The target is bacterial uS5, a protein of the small ribosomal subunit.

Target sequence: MNFNKDDNQIVDKVVNIGRVTKVVKGGRIFKFTALVVVGDMNGSVGIGYGKAREVPDAIKKALENAKKSMVAVPVVNGTIPHEIIGEFVSSEIVMKPAAPGTGIISGGVTRSLFELAGVQNILCKSTRSRNAYNSLYAVMDGFKKIRTLEDVAEARGKTIQEIIR

The starting design is a 68-residue minibinder: HEYSEYEKEQKLELLERLRELAEELFEDAIEYYEKVIKGGGNEEDIEMVKELIKEIIRILEFMQKIAQ

The predicted pose of the binder on its target:
């Protein structure tokens, strides 16, 4: 059995830190929010959201949640195998494979997710709202759709084309 | 090597966001403080100023840890 020499190191990025106000009896208090993406640069990526009274705690919660939500992205030759549309709430994201040298053509928040997944070339376009939270989860929805078709094809010993007929 | 450059850029982006957040809290604290000074504030406005100052200090301390 060959050891995989490249240990998968999880890299994280804090995509957003915000503040929310909680209305309580007699006044207002506030909490901090964090939106974090994680990935291994090798086809595994996750998104996490955290809320806490202190910024470091919000980041820690977001990071823990992101690690729990990691999914595999079928990265082939630095890109995705076929185009797909991801959807979440009001966000719709069209993702298309791209040739070597294209780079990541995407909005800044979703670029971070592709970078941490190890995607080198992709065309990604928002067709609706560009809310950061919804956009990230729309991309994740797209990734899950690609994986589901491949899972069915593999389980049945068929190509994706044979399944869609 | 590549991760070192990525981590450095990410650290700088985080520090900038934390600085912006501290400024937002500071502006809020000034608004509550002015309300208290002008006699239109109450005990809860005083507590809000105290809480905002505490959080600003915590954010600055966290920024120092990140920057080391």
């Amino acid at each position: 059995m060959n050891f995989n020499k490249d240990d998968n190191q999880i890299v994280d990025k804090v995509v957003n830190i915000g503040r929310v106000t909680k209305v309580v009896k007699g006044g207002r208090i506030f909490k901090f929010t964090a939106l974090v993406v994680v990935g291994d640069m090798n086809g595994s990526v996750g998104i996490g959201y955290g809320k806490a009274r202190e910024v470091p705690d919000a980041i820690k919660k977001a990071l823990e949640n992101a690690k729990k939500s990691m999914v595999a992205v079928p990265v082939v030759n630095g890109t995705i195998p076929h185009e797909i549309i991801g959807e979440f709430v009001s966000s719709e994201i069209v993702m298309k494979p791209a040739a070597p040298g294209t780079g990541i053509i995407s909005g800044g928040v979703t670029r971070s997710l592709f970078e941490l997944a190890g995607v080198q070339n992709i065309l990604c376009k928002s067709t609706r709202s560009r809310n950061a939270y919804n956009s990230l989860y729309a991309v994740m929805d797209g990734f899950k759709k690609i994986r589901t078709l491949e899972d069915v094809a593999e389980a049945r010993g068929k190509t994706i084309q044979e399944i869609i007929r | 090597h590549e991760y070192s450059e990525y981590e450095k850029e990410q650290k700088l982006e985080l520090l900038e966001r934390l600085r912006e957040l501290a400024e937002e809290l500071f502006e809020d604290a000034i608004e509550y403080y002015e309300k208290v000074i002008k006699g239109g504030g109450n005990e809860e406005d005083i507590e809000m100023v105290k809480e905002l100052i505490k959080e600003i200090i915590r954010i600055l301390e966290f920024m120092q840890k990140i920057a080391q």

The site spans both strands and helices of the target. Binder helix 1 runs past the target's Val11, Lys13, Val14, Ile17 and Arg19, while helix 2 covers the target's Phe30 and Phe32 and reaches a helical patch at Glu54, Val55, Pro56 and Ile59. All structures and binding effects here come from computation, with no experiment behind them. Each candidate carries swaps in the binder and is compared with the template, meaning the best design so far.

## Candidate 1: Y6W and Q10R

Y6W with Q10R comes out far behind in the prediction. In the template, binder Tyr6 rests against the target's Val11 and Leu116, and binder Gln10 against target Lys13. The candidate has no reliable modelled pose, so its contacts are unknown. Tryptophan may be too bulky, or arginine may repel the lysine, but the pair does not separate these possibilities.

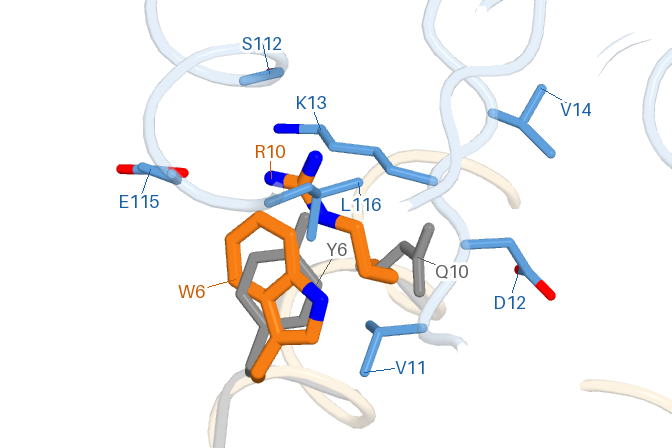
Y6W and Q10R, overlaid on the template's pose near target Val11, Lys13 and Leu116, with old side chains gray, new ones orange and target residues blue. Here and below, any dashes link polar atoms that lie close in one sampled model; the description keeps to bonds found in a majority of the models.

## Candidate 2: Q10A and R58K

The predicted effect of Q10A plus R58K is positive. Binder Ala10 still touches target Lys13, and binder Lys58 keeps the salt bridge to target Glu54, though without the arginine's additional packing. Elsewhere, binder Tyr3 gains a hydrogen bond to the backbone of target Asp40, and binder Tyr6 now meets target Met41 and hydrogen-bonds to target Glu115.

A small, helix-friendly alanine may let this end of helix 1 settle closer, though either swap could be responsible. Both go into the template.

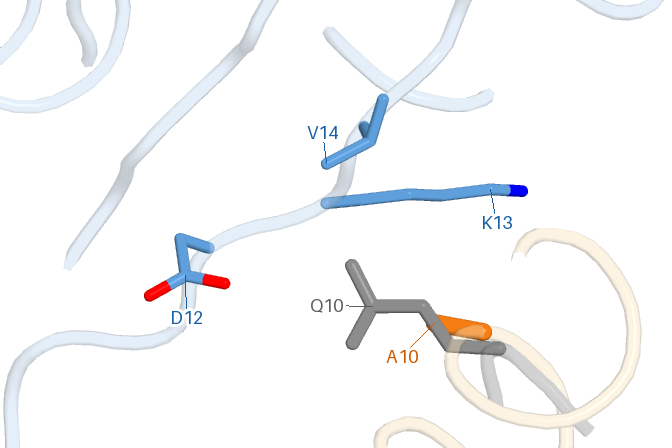
Q10A beside target Asp12, Lys13 and Val14.

## Candidate 3: A10Y and L18W

Together, A10Y and L18W are computed to be strongly unfavorable. Binder Ala10 sits against target Lys13, and binder Leu18 only grazes target Val55. With large rings at both positions, no dependable pose emerges. Crowding is a plausible cause, either at the interface or between the binder's own helices.

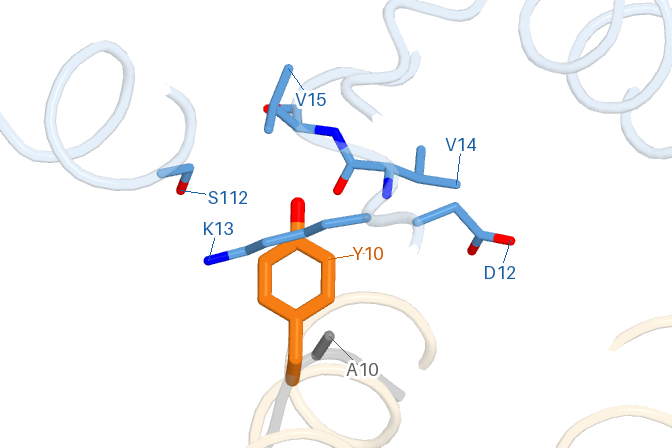
A10Y, superimposed on the template's pose, with target Asp12, Lys13, Val14 and Ser112.

## Candidate 4: E9R and Y32H

E9R with Y32H comes out ahead in the prediction. Neither original helix 1 residue has a lasting contact with the target. Now binder Arg9 just reaches target Glu115, and binder His32 brushes target Arg28.

Such light contacts explain little by themselves, but replacing a negative charge with a positive one near Glu115 makes electrostatic sense. The two swaps are kept as a pair.

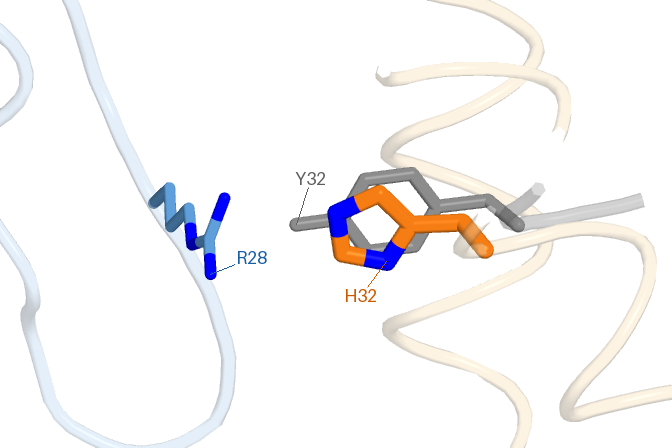
Y32H next to target Arg28.

## Candidate 5: E44D and E51L

For E44D and E51L, the predicted effect is roughly neutral. Shortening binder Glu44 removes a faint contact with target Gly27, while binder Leu51 packs against target Phe30, where the glutamate made no consistent contact.

Meanwhile, binder Arg17 leaves target Ile17 to hydrogen-bond with the backbone of target Val14 and Val15, and binder Leu25 loses target Phe32. The gains and losses may simply cancel. The template stays as it is.

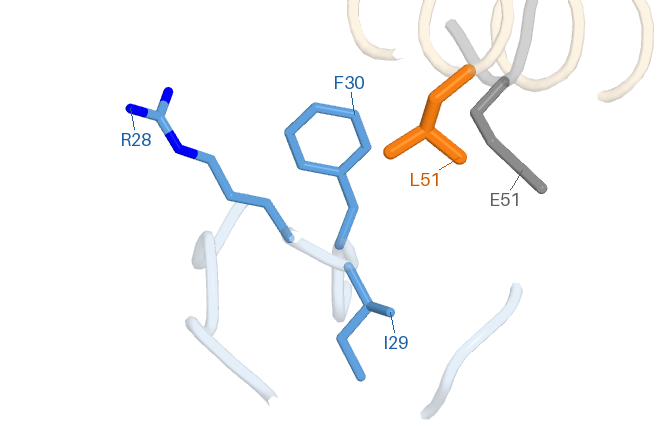
E51L with target Arg28, Ile29 and Phe30.

## Candidate 6: E7N and L21Q

The combination of E7N and L21Q falls well behind in the prediction. Binder position 7 skims target Val11 both before and after. Binder Gln21 keeps the leucine's contact with target Phe32 and adds packing and a backbone hydrogen bond at target Ile17. However, binder Arg17 loses its own bond to that backbone, and binder Tyr6 loses its bond to target Glu115.

A likely cost is putting a polar amide on a hydrophobic surface, although E7N may contribute. A new hydrogen bond need not pay for the water it displaces.

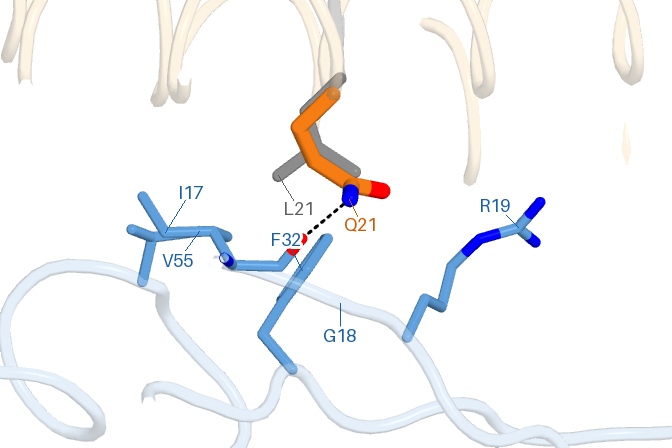
L21Q among target Ile17, Arg19, Phe32 and Val55.

## Candidate 7: R9Q and L18P

R9Q and L18P have a large negative predicted effect. The template's Arg9 and Leu18 make only marginal contact with target Glu115 and Val55, respectively, yet the candidate cannot be placed with confidence. Proline is the natural suspect, since it disrupts backbone hydrogen bonding in the middle of helix 1. Losing the charge at position 9 may add to the damage.

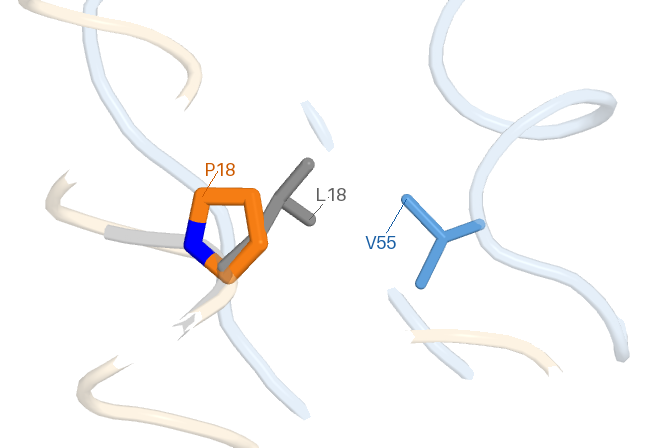
L18P near target Val55, shown on the template's pose.

## Candidate 8: D28E and E44R

With D28E and E44R, the candidate comes out about level in the prediction. Binder Asp28 forms a salt bridge with target Arg19, and the longer Glu28 reaches target Arg28 as well. Binder position 44 trades a glancing contact with target Gly27 for one with Gly26.

The extra salt bridge brings no net gain, perhaps because exposed charges are already well solvated. Neither swap is retained.

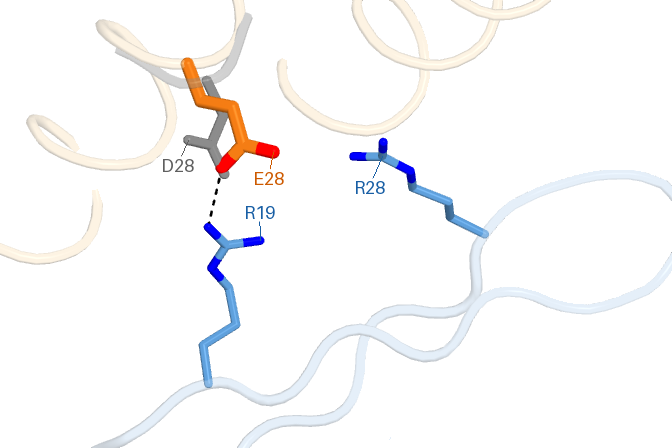
D28E with target Arg19 and Arg28.

## Candidate 9: Y6F and L25F

Y6F paired with L25F is computed to be favorable. Binder Phe6 gives up the tyrosine's hydrogen bond to target Glu115 but still packs against the target's Val11, Lys13, Met41, Glu115 and Leu116, and adds Ser112. Binder Phe25 keeps the leucine's contacts with target Arg19 and Phe32 and extends to Phe30.

Both rings plausibly suit these largely nonpolar surfaces, and the tyrosine hydroxyl appears dispensable. How the benefit divides is unknown, and both join the template.

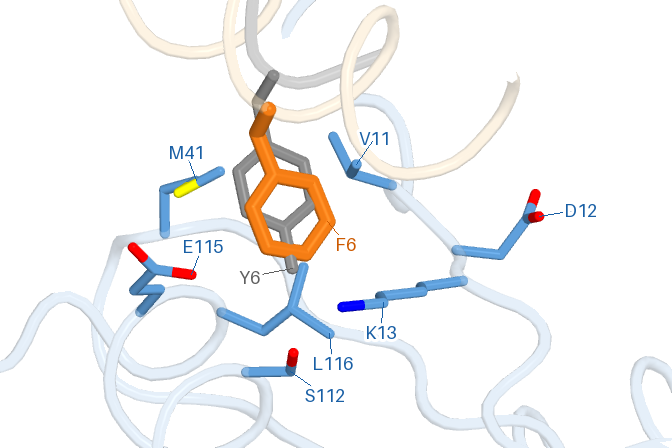
Y6F surrounded by target Val11, Lys13, Met41, Ser112, Glu115 and Leu116.

## Candidate 10: L21H

On its own, L21H is computed to be highly unfavorable. Binder Leu21 lies against target Arg19 and Phe32, and with histidine there the model finds no convincing pose. This single swap shows that the position matters. Taken with the earlier glutamine, it suggests that the spot wants a nonpolar side chain of leucine's shape.

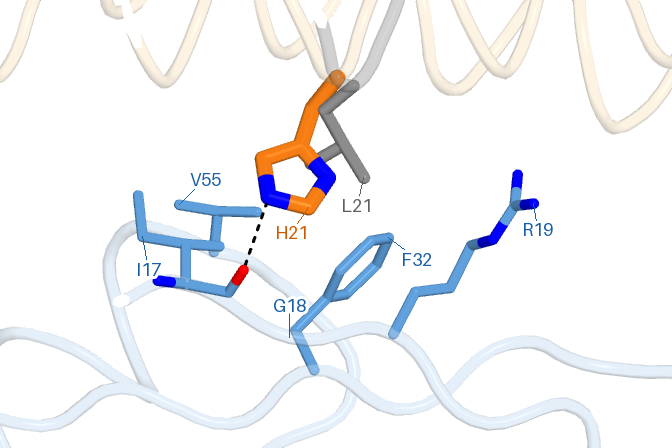
L21H, placed on the template's pose, with target Ile17, Arg19 and Phe32.

## Candidate 11: L14V

L14V leaves the candidate far behind in the prediction. Binder Leu14 packs against target Val14, and the variant has no trustworthy pose. The swap looks conservative, but valine is shorter and its beta branch fits helices less well. Lost reach, a less stable helix or both could explain the result.

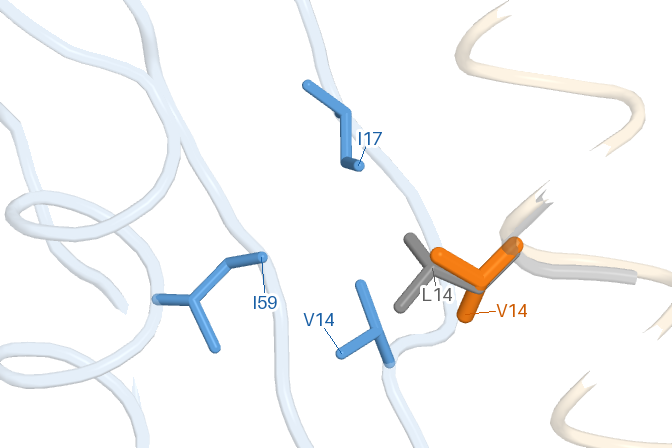
L14V, overlaid on the template's pose, near target Val14, Ile17 and Ile59.

## Candidate 12: L18A and L52F

The predicted effect of L18A with L52F is strongly negative. Binder position 18 goes from grazing target Val55 to grazing target Ile17, and binder Phe52 contacts target Phe30 as the leucine did. The binder shifts as a whole, however: its Tyr3 and Phe6 lose target Met41, and its Phe25 loses target Phe32.

The larger ring may push the binder out of place, or Leu18 may be needed to support the helices. A structural role would fit the poor showing of the tryptophan and proline candidates too, though position 18 never changes alone.

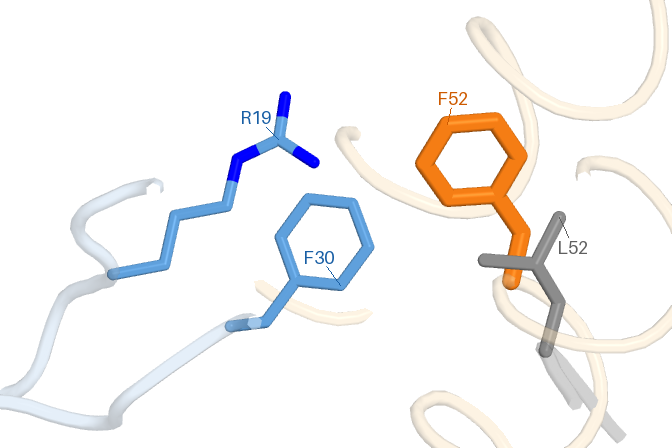
L52F beside target Arg19 and Phe30.

## Candidate 13: E55Y

The single swap E55Y comes out ahead in the prediction. In the template, binder Glu55 touches target Phe30, whereas tyrosine covers both Phe30 and Phe32. Along helix 1, binder Asp28 gains a salt bridge and binder His32 a hydrogen bond, both to target Arg28.

An aromatic ring is probably a better partner for these phenylalanines than a carboxylate. The swap also removes a negative charge that lay near target Glu54 in the starting design. Tyr55 is carried forward.

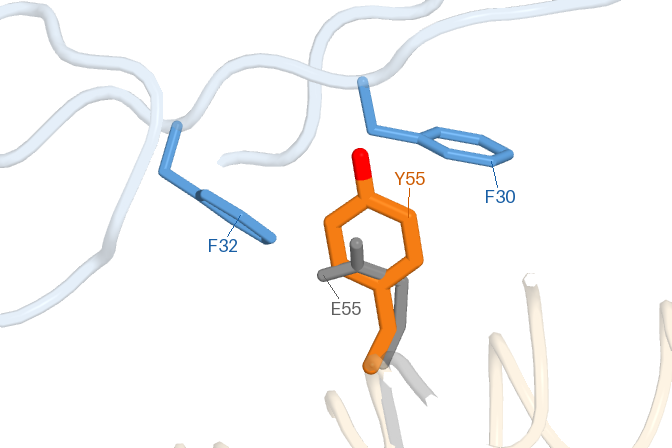
E55Y against target Phe30 and Phe32.

## Candidate 14: E24D and L52N

E24D combined with L52N is computed to be unfavorable. Binder Glu24 forms a salt bridge with target Arg19, which the shorter aspartate hardly reaches. Binder Asn52 makes only faint contact with target Arg19 and Phe30, replacing the leucine's packing on Phe30. Binder Arg17 also moves from target Ile17 to the Val15 backbone, and binder Asp28 loses target Arg28.

Each swap weakens a contact, so both may contribute, and the template is unchanged.

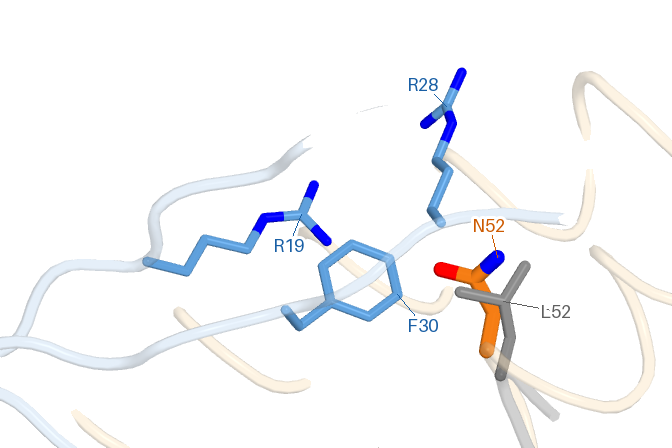
L52N with target Arg19, Arg28 and Phe30.

## Candidate 15: A10V and D28S

A10V and D28S together have a sharply negative predicted effect. In the template, binder Ala10 touches target Lys13, and binder Asp28 bridges target Arg19 and Arg28. No credible pose is found for the candidate. Serine cannot supply that charge pairing, and branched valine may fit poorly at a helical position that accepts alanine or flexible glutamine. Either could be the cause.

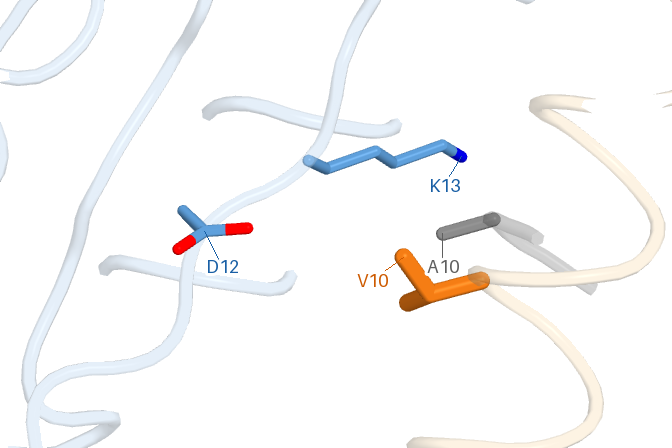
A10V by target Asp12 and Lys13, superimposed on the template's pose.

## Candidate 16: E44D and E47H

The prediction is essentially unchanged by E44D and E47H. Binder Asp44 sits more firmly against target Gly26 than the glutamate did, and binder His47 lightly touches the same glycine, where Glu47 had no stable contact. This edge of the interface seems tolerant, as in the other candidates that vary position 44. Neither swap is adopted.

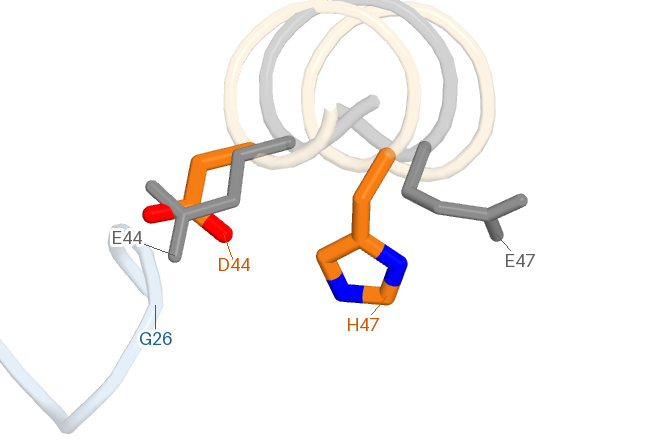
E44D and E47H near target Gly26.

## The resulting design

The best design overall is candidate 13, which carries Y6F, E9R, Q10A, L25F, Y32H, E55Y and R58K. It comes out far ahead of the start in the prediction, with a confidently modelled interface.

Final sequence: HEYSEFEKRAKLELLERLRELAEEFFEDAIEHYEKVIKGGGNEEDIEMVKELIKYIIKILEFMQKIAQ

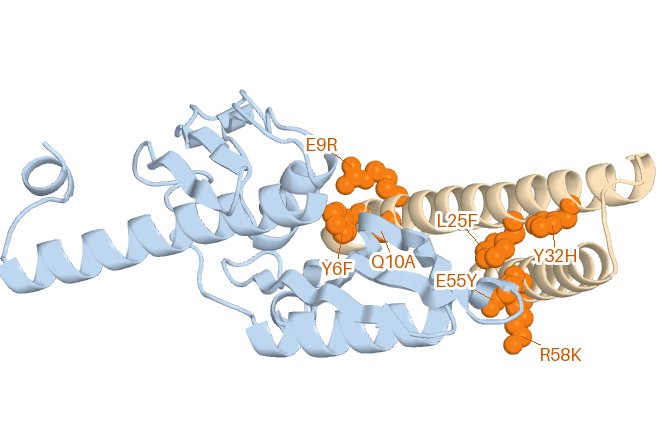
The final complex, with the target pale blue, the binder pale orange and side chains that differ from the start as orange spheres.

## What this target wants

The predictions favor nonpolar packing along both helices. Binder Phe6 sits among the target's Val11, Met41 and Leu116, with binder Tyr3 alongside. Binder Leu14 meets target Val14, and binder Leu21, Phe25, Leu52 and Tyr55 cover the target's Phe30 and Phe32. Single swaps give the clearest support for leucine at 14 and 21 and tyrosine at 55. Binder Phe62 on target Val55, Pro56 and Ile59, and binder Arg17 on the target Ile17 backbone, are present from start to finish but untested.

Around this core, the models favor complementary charges: binder Glu24 and Asp28 for target Arg19, Asp28 also for target Arg28, and binder Arg9, Glu13 and Lys58 for target Glu115, Lys13 and Glu54, respectively.

They argue against a polar residue at binder position 21 and valine at 14. On the weaker evidence of paired swaps, they also discourage tryptophan at 6, bulky or branched residues at 10, replacing Leu18 or Leu52, and shortening Glu24 or removing the charge at 28. The changes tried at 44, 47 and 51 offer little predicted gain.